# Editing a nanobody against a DUF2750 protein

A loop tryptophan, offering both its ring and its backbone to a partner, lay at the heart of the modelled site on the target, a DUF2750 domain-containing protein from Gammaproteobacteria. The binder was a 124-residue nanobody. All structures and binding effects described here came from computational prediction, not laboratory measurement.

Target sequence: MSKLTSDIQANLELFVAETQQSKLVWGMRNEEGWLSCDSTEFENSEVMPFWSSKEDAQTHNVEEWSDFEVLEIPLDIFVEDWLLTLAEDGVLVGTNWNSQLEGKELEPSDLAKMYLD

Starting nanobody: QVQLVESGGGLVQAGGSLRLSCAASRRLFRFSSMAWFRQAPGKEREFVAKISSYGDTTTYGDSVKGRFTISRDKGKNTVYLQMDSLKPEDTAVYYCAAFQPRVIGGGVVTYAYWGQGTQVTVSS

Predicted starting complex, target first:
Amino acid sequence: MSKLTSDIQANLELFVAETQQSKLVWGMRNEEGWLSCDSTEFENSEVMPFWSSKEDAQTHNVEEWSDFEVLEIPLDIFVEDWLLTLAEDGVLVGTNWNSQLEGKELEPSDLAKMYLD
Amino acid sequence: QVQLVESGGGLVQAGGSLRLSCAASRRLFRFSSMAWFRQAPGKEREFVAKISSYGDTTTYGDSVKGRFTISRDKGKNTVYLQMDSLKPEDTAVYYCAAFQPRVIGGGVVTYAYWGQGTQVTVSS
């Protein structure tokens, strides 16, 4: 059962809390690679979405997205490697987008800072 | 700006070997499947080899199966094409490509990124 709601800031806070507890981040990949999207907030920008639980990511695994696999990423690798990689190319990070694909799009550095406290 | 840069092309005699390299941006190397295509003069671009973004699953075109090997070096963000038992028919410009799924509007498409190509010429 998804814990995600229309409260986008609460979903972001849940992302950090749950990943710190489980030590896992969840993303979507098909045979070609890891899913990215056009940003809804910034023109000509790319965002890669991630979730803090398998179940919340799997709510999107329908229709055109049904060919994706939901896979875990160790939190330390996500923060220390993936966020740096995304920042290098100016790719934003989506965190815990709800069933209507609403959610925060963050600079990777801003998300990384949330793990320092 | 993402980029792919091929190198290692050149002139080689039939029966010889070459290794092509494709240096990729860290993002493309990490999150994309990588492939080689080739195009001879007057012909359409032909699939040569692909390596998956995860698990290193490989696929080859029928004309090169058993002679070519695709691999990657994660430490260098580089994909290689080892070409053995080269034939004059392998003469072409070889292109590195990277593929990534992307949501655009309401659908999912596969984005393709291409390098500039490197010439391979196999003499008889």

Each step edited the best design so far. Numbering ran sequentially along each chain, not by an antibody scheme.

## Step 1: F31V

Phe31 in the binder's CDR1 nestled among target Trp34, Met48, Trp82, Thr85 and Leu86, and shared a backbone hydrogen bond with Trp34. With F31V, predicted affinity fell sharply, and the edit was dropped. The variant could not be placed reliably, so its contacts were unknown. Valine was probably too small for this hydrophobic pocket.

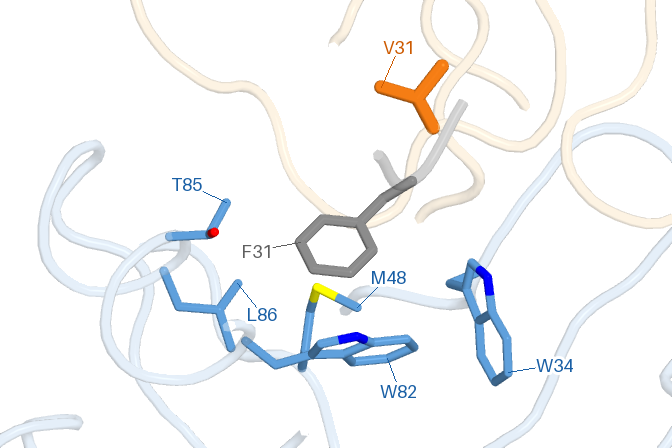
F31V laid onto the earlier pose, with the old side chain gray, the new one orange, and target Trp34, Met48, Trp82, Thr85 and Leu86 blue. These views use one predicted model apiece and draw its polar contacts as dashes; the description keeps to bonds found in a majority of the models.

## Step 2: P101L

Pro101 in CDR3 rested against target Asn30, Glu32 through Leu35, and Phe68, and paired its backbone with Ser36. The P101L edit greatly loosened predicted binding and was discarded. No trustworthy pose emerged; proline's compact, rigid ring may have been needed to seat CDR3 against the target loop.

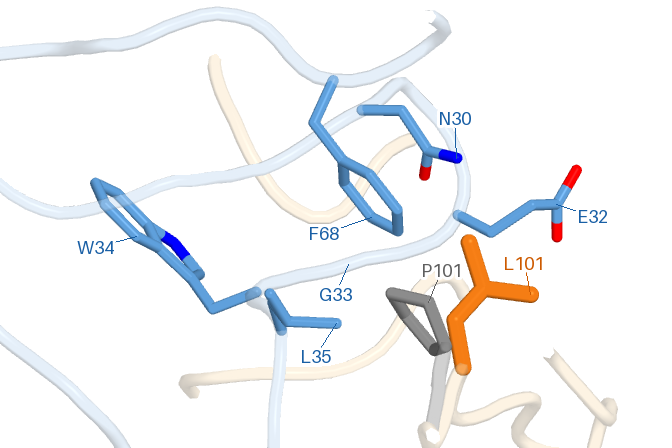
P101L beside target Asn30, Glu32, Trp34 and Phe68.

## Step 3: R102I

Arg102 in CDR3 formed salt bridges with target Asp38 and Glu46 and touched Ser36. For R102I, modelled binding was diminished, so arginine stayed. Isoleucine only grazed target Ser36, Cys37 and Asp38, suggesting that this acidic patch favored a long, positive side chain.

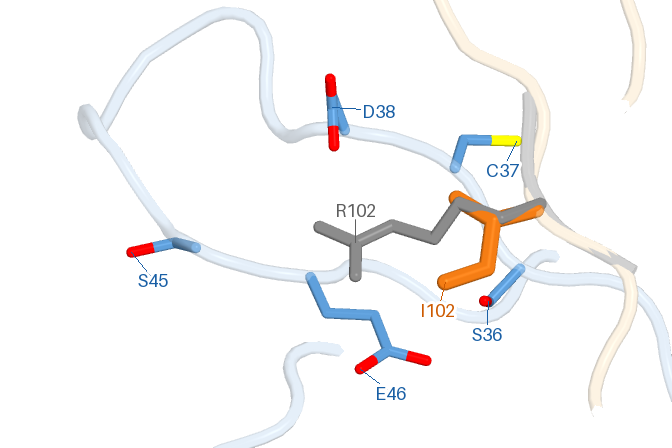
R102I near target Ser36, Cys37, Asp38 and Glu46.

## Step 4: P101M

P101M replaced the same CDR3 proline, beside target Trp34 and Phe68, with flexible methionine. In the model, it left the binder far worse at binding and was rejected. The pose was again uncertain. Like leucine, methionine added bulk and removed the ring's backbone constraint, and either could have mattered.

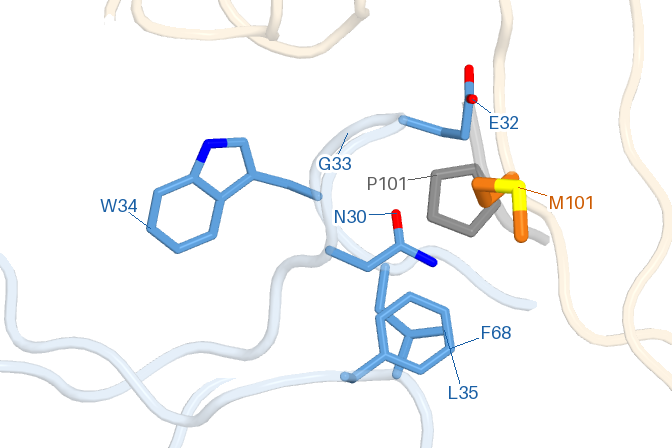
P101M with target Asn30, Glu32, Trp34 and Phe68.

## Step 5: R30M

Arg30 in CDR1 made a salt bridge with target Asp81. With R30M, predicted affinity increased, and the edit was carried forward. Methionine lay against target Trp82 and Thr85, while binder Ser53 gained hydrogen bonds to the backbone of target Asn30 and Glu31. Covering the pocket's rim may have outweighed an ion pair, though the new bonds could also have helped.

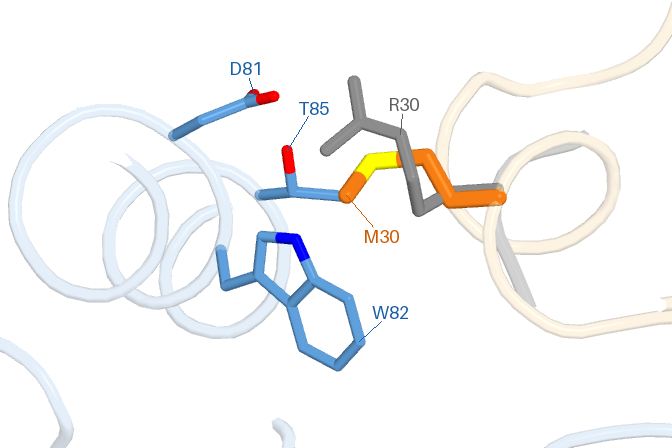
R30M beside target Asp81, Trp82 and Thr85.

## Step 6: M30P

M30P put proline in place of the new methionine, which touched target Trp82 and Thr85. The edit roughly preserved predicted binding, and Met30 stayed. Proline made no lasting contact, but binder Arg26 switched from target Asp81 and Thr85 to Glu46 and Asp89, taking over a salt bridge from binder Arg27. This rearrangement may have compensated; methionine's packing was apparently not essential.

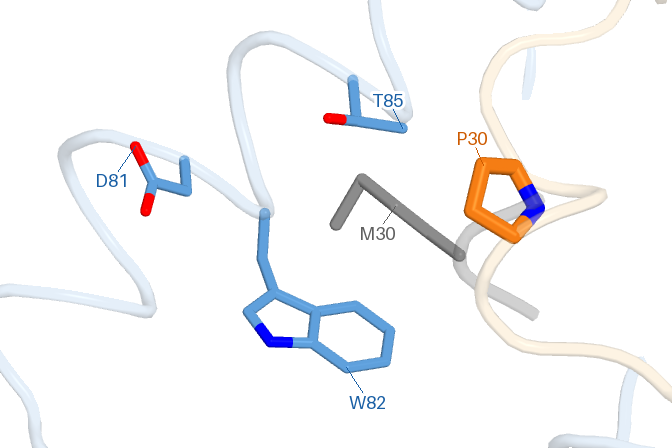
M30P with target Asp81, Trp82 and Thr85.

## Step 7: Y54V

Tyr54 in CDR2 lay along target Arg29, Asn30 and Glu31, hydrogen bonding to Glu69 and the Arg29 backbone. For Y54V, computed binding was about the same, and tyrosine was retained. Valine kept only the Arg29 packing, while binder Met30 reached target Asp81. Tyrosine's hydrogen bonds seemed to add little.

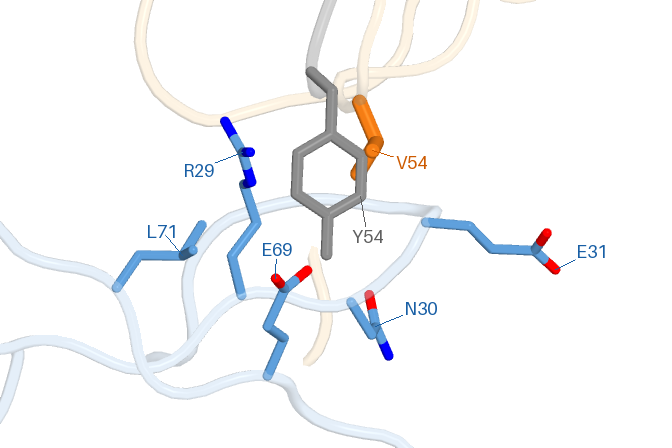
Y54V near target Arg29, Asn30, Glu31 and Glu69.

## Step 8: Q100T

Gln100 in CDR3 hydrogen bonded to the backbone of target Trp34. In the model, Q100T left binding no better or worse and was not adopted. Threonine merely brushed target Glu32, and binder Val103 lost its backbone bond to target Asp38. Neither hydrogen bond appeared decisive.

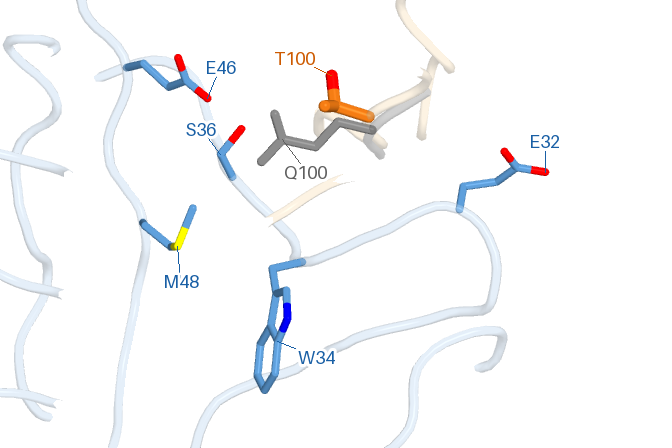
Q100T among target Glu32, Trp34 and Ser36.

## Step 9: V103K

Val103 in CDR3 touched target Leu35, Cys37 and Trp65 and paired its backbone with Ser36 and Asp38. With V103K, predicted affinity roughly matched the best design so far, so valine remained. Lysine kept the backbone pairing and the Cys37 and Trp65 contacts, its hydrocarbon stem plausibly standing in for valine.

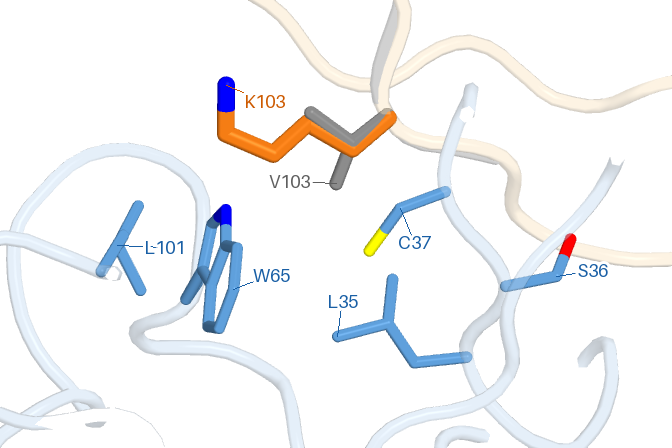
V103K beside target Leu35, Ser36, Cys37 and Trp65.

## Step 10: F31Y

F31Y added a hydroxyl to the CDR1 ring surrounded by target Trp34, Met48, Trp82 and Leu86. The edit loosened predicted binding and was set aside. Tyrosine kept these neighbors and also touched Thr85, so the contacts did not explain the loss. Burying a polar group in a greasy pocket was one possible cost.

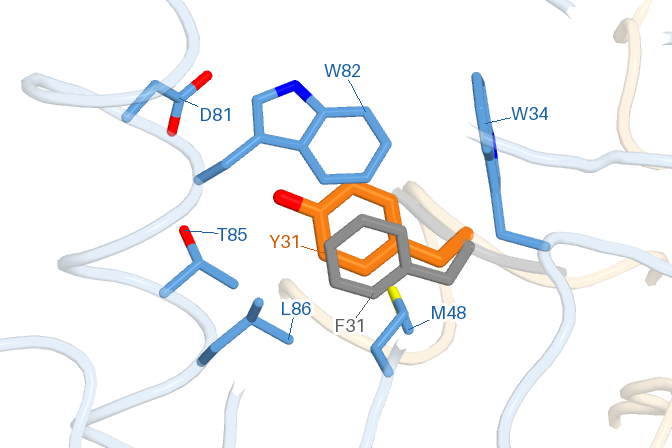
F31Y among target Trp34, Met48, Trp82, Thr85 and Leu86.

## Step 11: V103Y

V103Y replaced the CDR3 valine that met target Leu35, Cys37 and Trp65. Modelled binding was enhanced, and the edit was kept, giving R30M+V103Y. Tyrosine held the backbone pairing and still contacted Cys37 and Trp65, probably covering them more fully with its broad ring. Elsewhere, binder Arg27 gained a salt bridge with target Asp89, and binder Met30 and Ile104 met target Asp81 and Asp38, respectively.

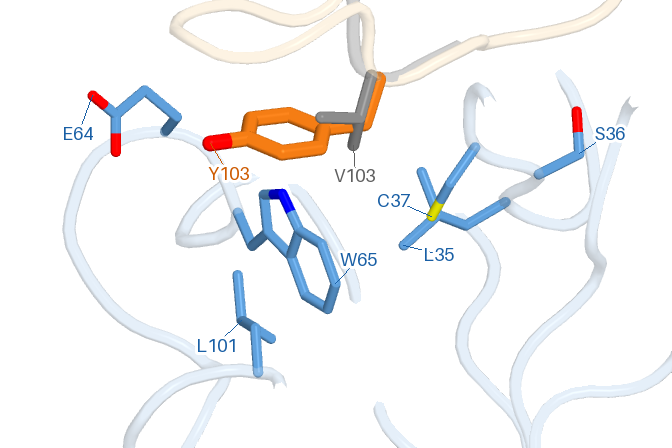
V103Y with target Leu35, Ser36, Cys37 and Trp65.

## Step 12: Y103T

Y103T swapped that ring, lying against target Cys37 and Trp65, for a small polar side chain. In the model, the binder became much worse at binding, so tyrosine stayed. Threonine kept target Ser36 and Cys37 but lost Trp65 and the Asp38 backbone bond, and binder Ile104 also left Asp38. Valine, lysine and tyrosine had all reached Trp65, suggesting that nonpolar contact there mattered.

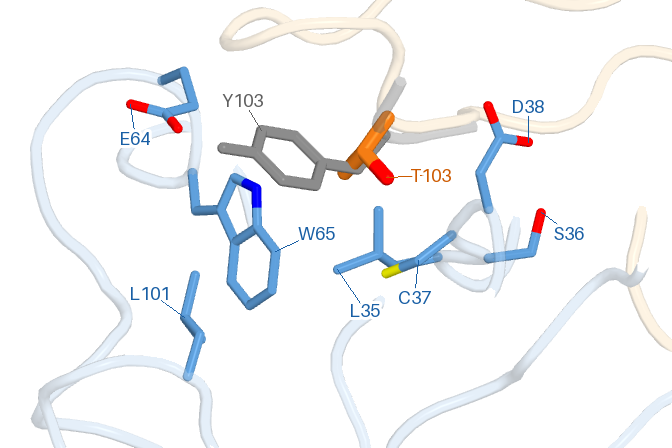
Y103T near target Ser36, Cys37, Asp38 and Trp65.

## Step 13: Y54Q

By now, Tyr54 in CDR2 leaned on target Arg29 and Leu71. With Y54Q, predicted affinity rose, and the edit was adopted. Glutamine hydrogen bonded to target Arg29 and Trp34 and lay against the latter, which also gained a hydrogen bond from binder Ser53. The flexible amide probably reached partners that neither tyrosine nor valine could engage as well.

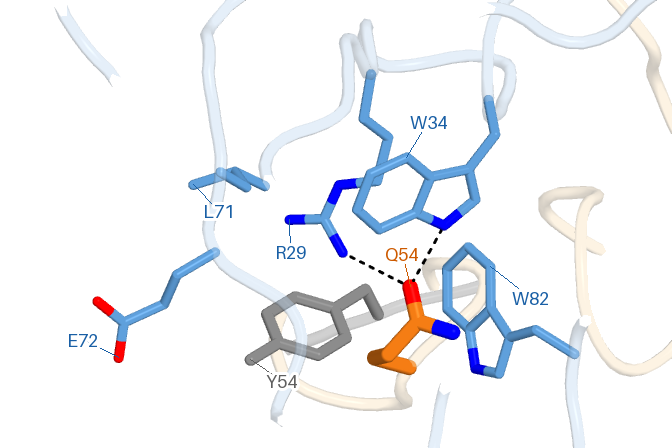
Y54Q beside target Arg29, Trp34 and Leu71.

## Step 14: F99E

Phe99 in CDR3 rested on target Glu32. Introduced into the best design so far, F99E greatly weakened predicted binding and was dropped. The nanobody took a different pose, with the glutamate near target Asp38. Repulsion from this acidic surface, loss of the ring, or both were plausible causes.

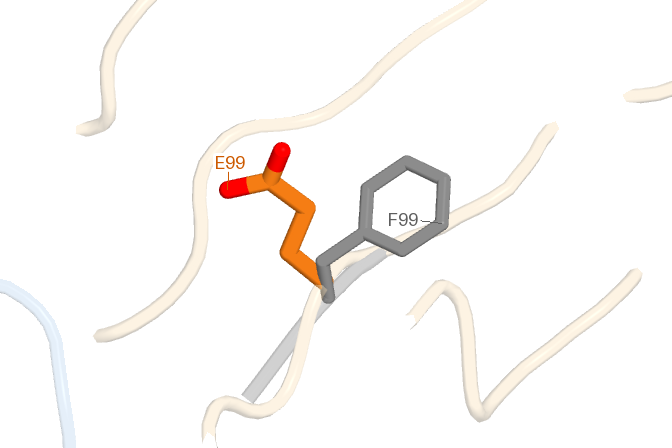
F99E, with the old binder laid onto the new pose and no target residue close enough to draw.

## Step 15: G106H

Gly106 in CDR3 made only glancing contact with target Glu64. For G106H, predicted binding was essentially preserved, and glycine was retained. Histidine likewise just skimmed Glu64, while binder Arg102 picked up target Ser36. The position seemed peripheral to the interface.

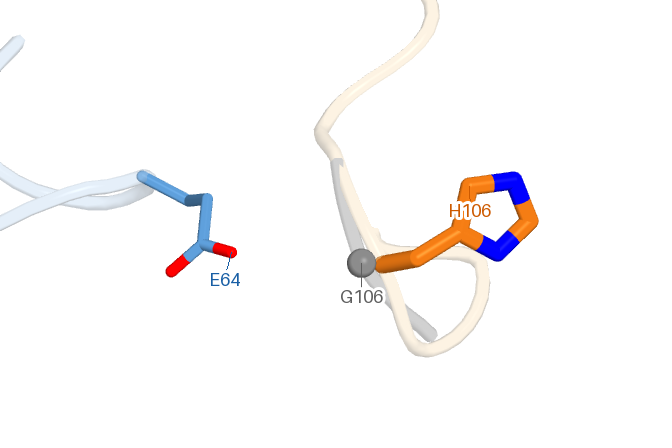
G106H near target Glu64.

## The final design

The overall best was R30M+V103Y+Y54Q, predicted to bind far better than the start, with a confidently modelled interface.

Final nanobody: QVQLVESGGGLVQAGGSLRLSCAASRRLFMFSSMAWFRQAPGKEREFVAKISSQGDTTTYGDSVKGRFTISRDKGKNTVYLQMDSLKPEDTAVYYCAAFQPRYIGGGVVTYAYWGQGTQVTVSS

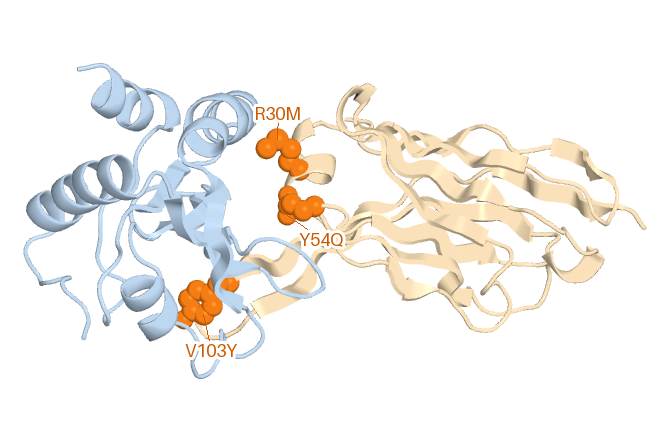
The final complex, with the target pale blue, the binder pale orange, and the side chains changed from the start as orange spheres.

## What this target wanted from a binder

The predictions favored phenylalanine at binder position 31, in the hydrophobic pocket beside target Trp34, and proline at 101 against the Trp34 loop. Along the target's Ser36 to Asp38 strand, they favored backbone pairing with CDR3, arginine at 102 for target Asp38 and Glu46, and tyrosine at 103 against target Trp65. Glutamine suited position 54, near target Arg29 and Trp34, and methionine suited 30, where proline did about as well. Positions 100 and 106 each tolerated the one substitution tried.

The predictions argued against shrinking binder Phe31 or adding a hydroxyl to it, putting larger side chains at 101, replacing the charge at 102 with a hydrophobic group, using a small polar residue at 103, and exchanging binder Phe99 for an acid facing this already acidic site.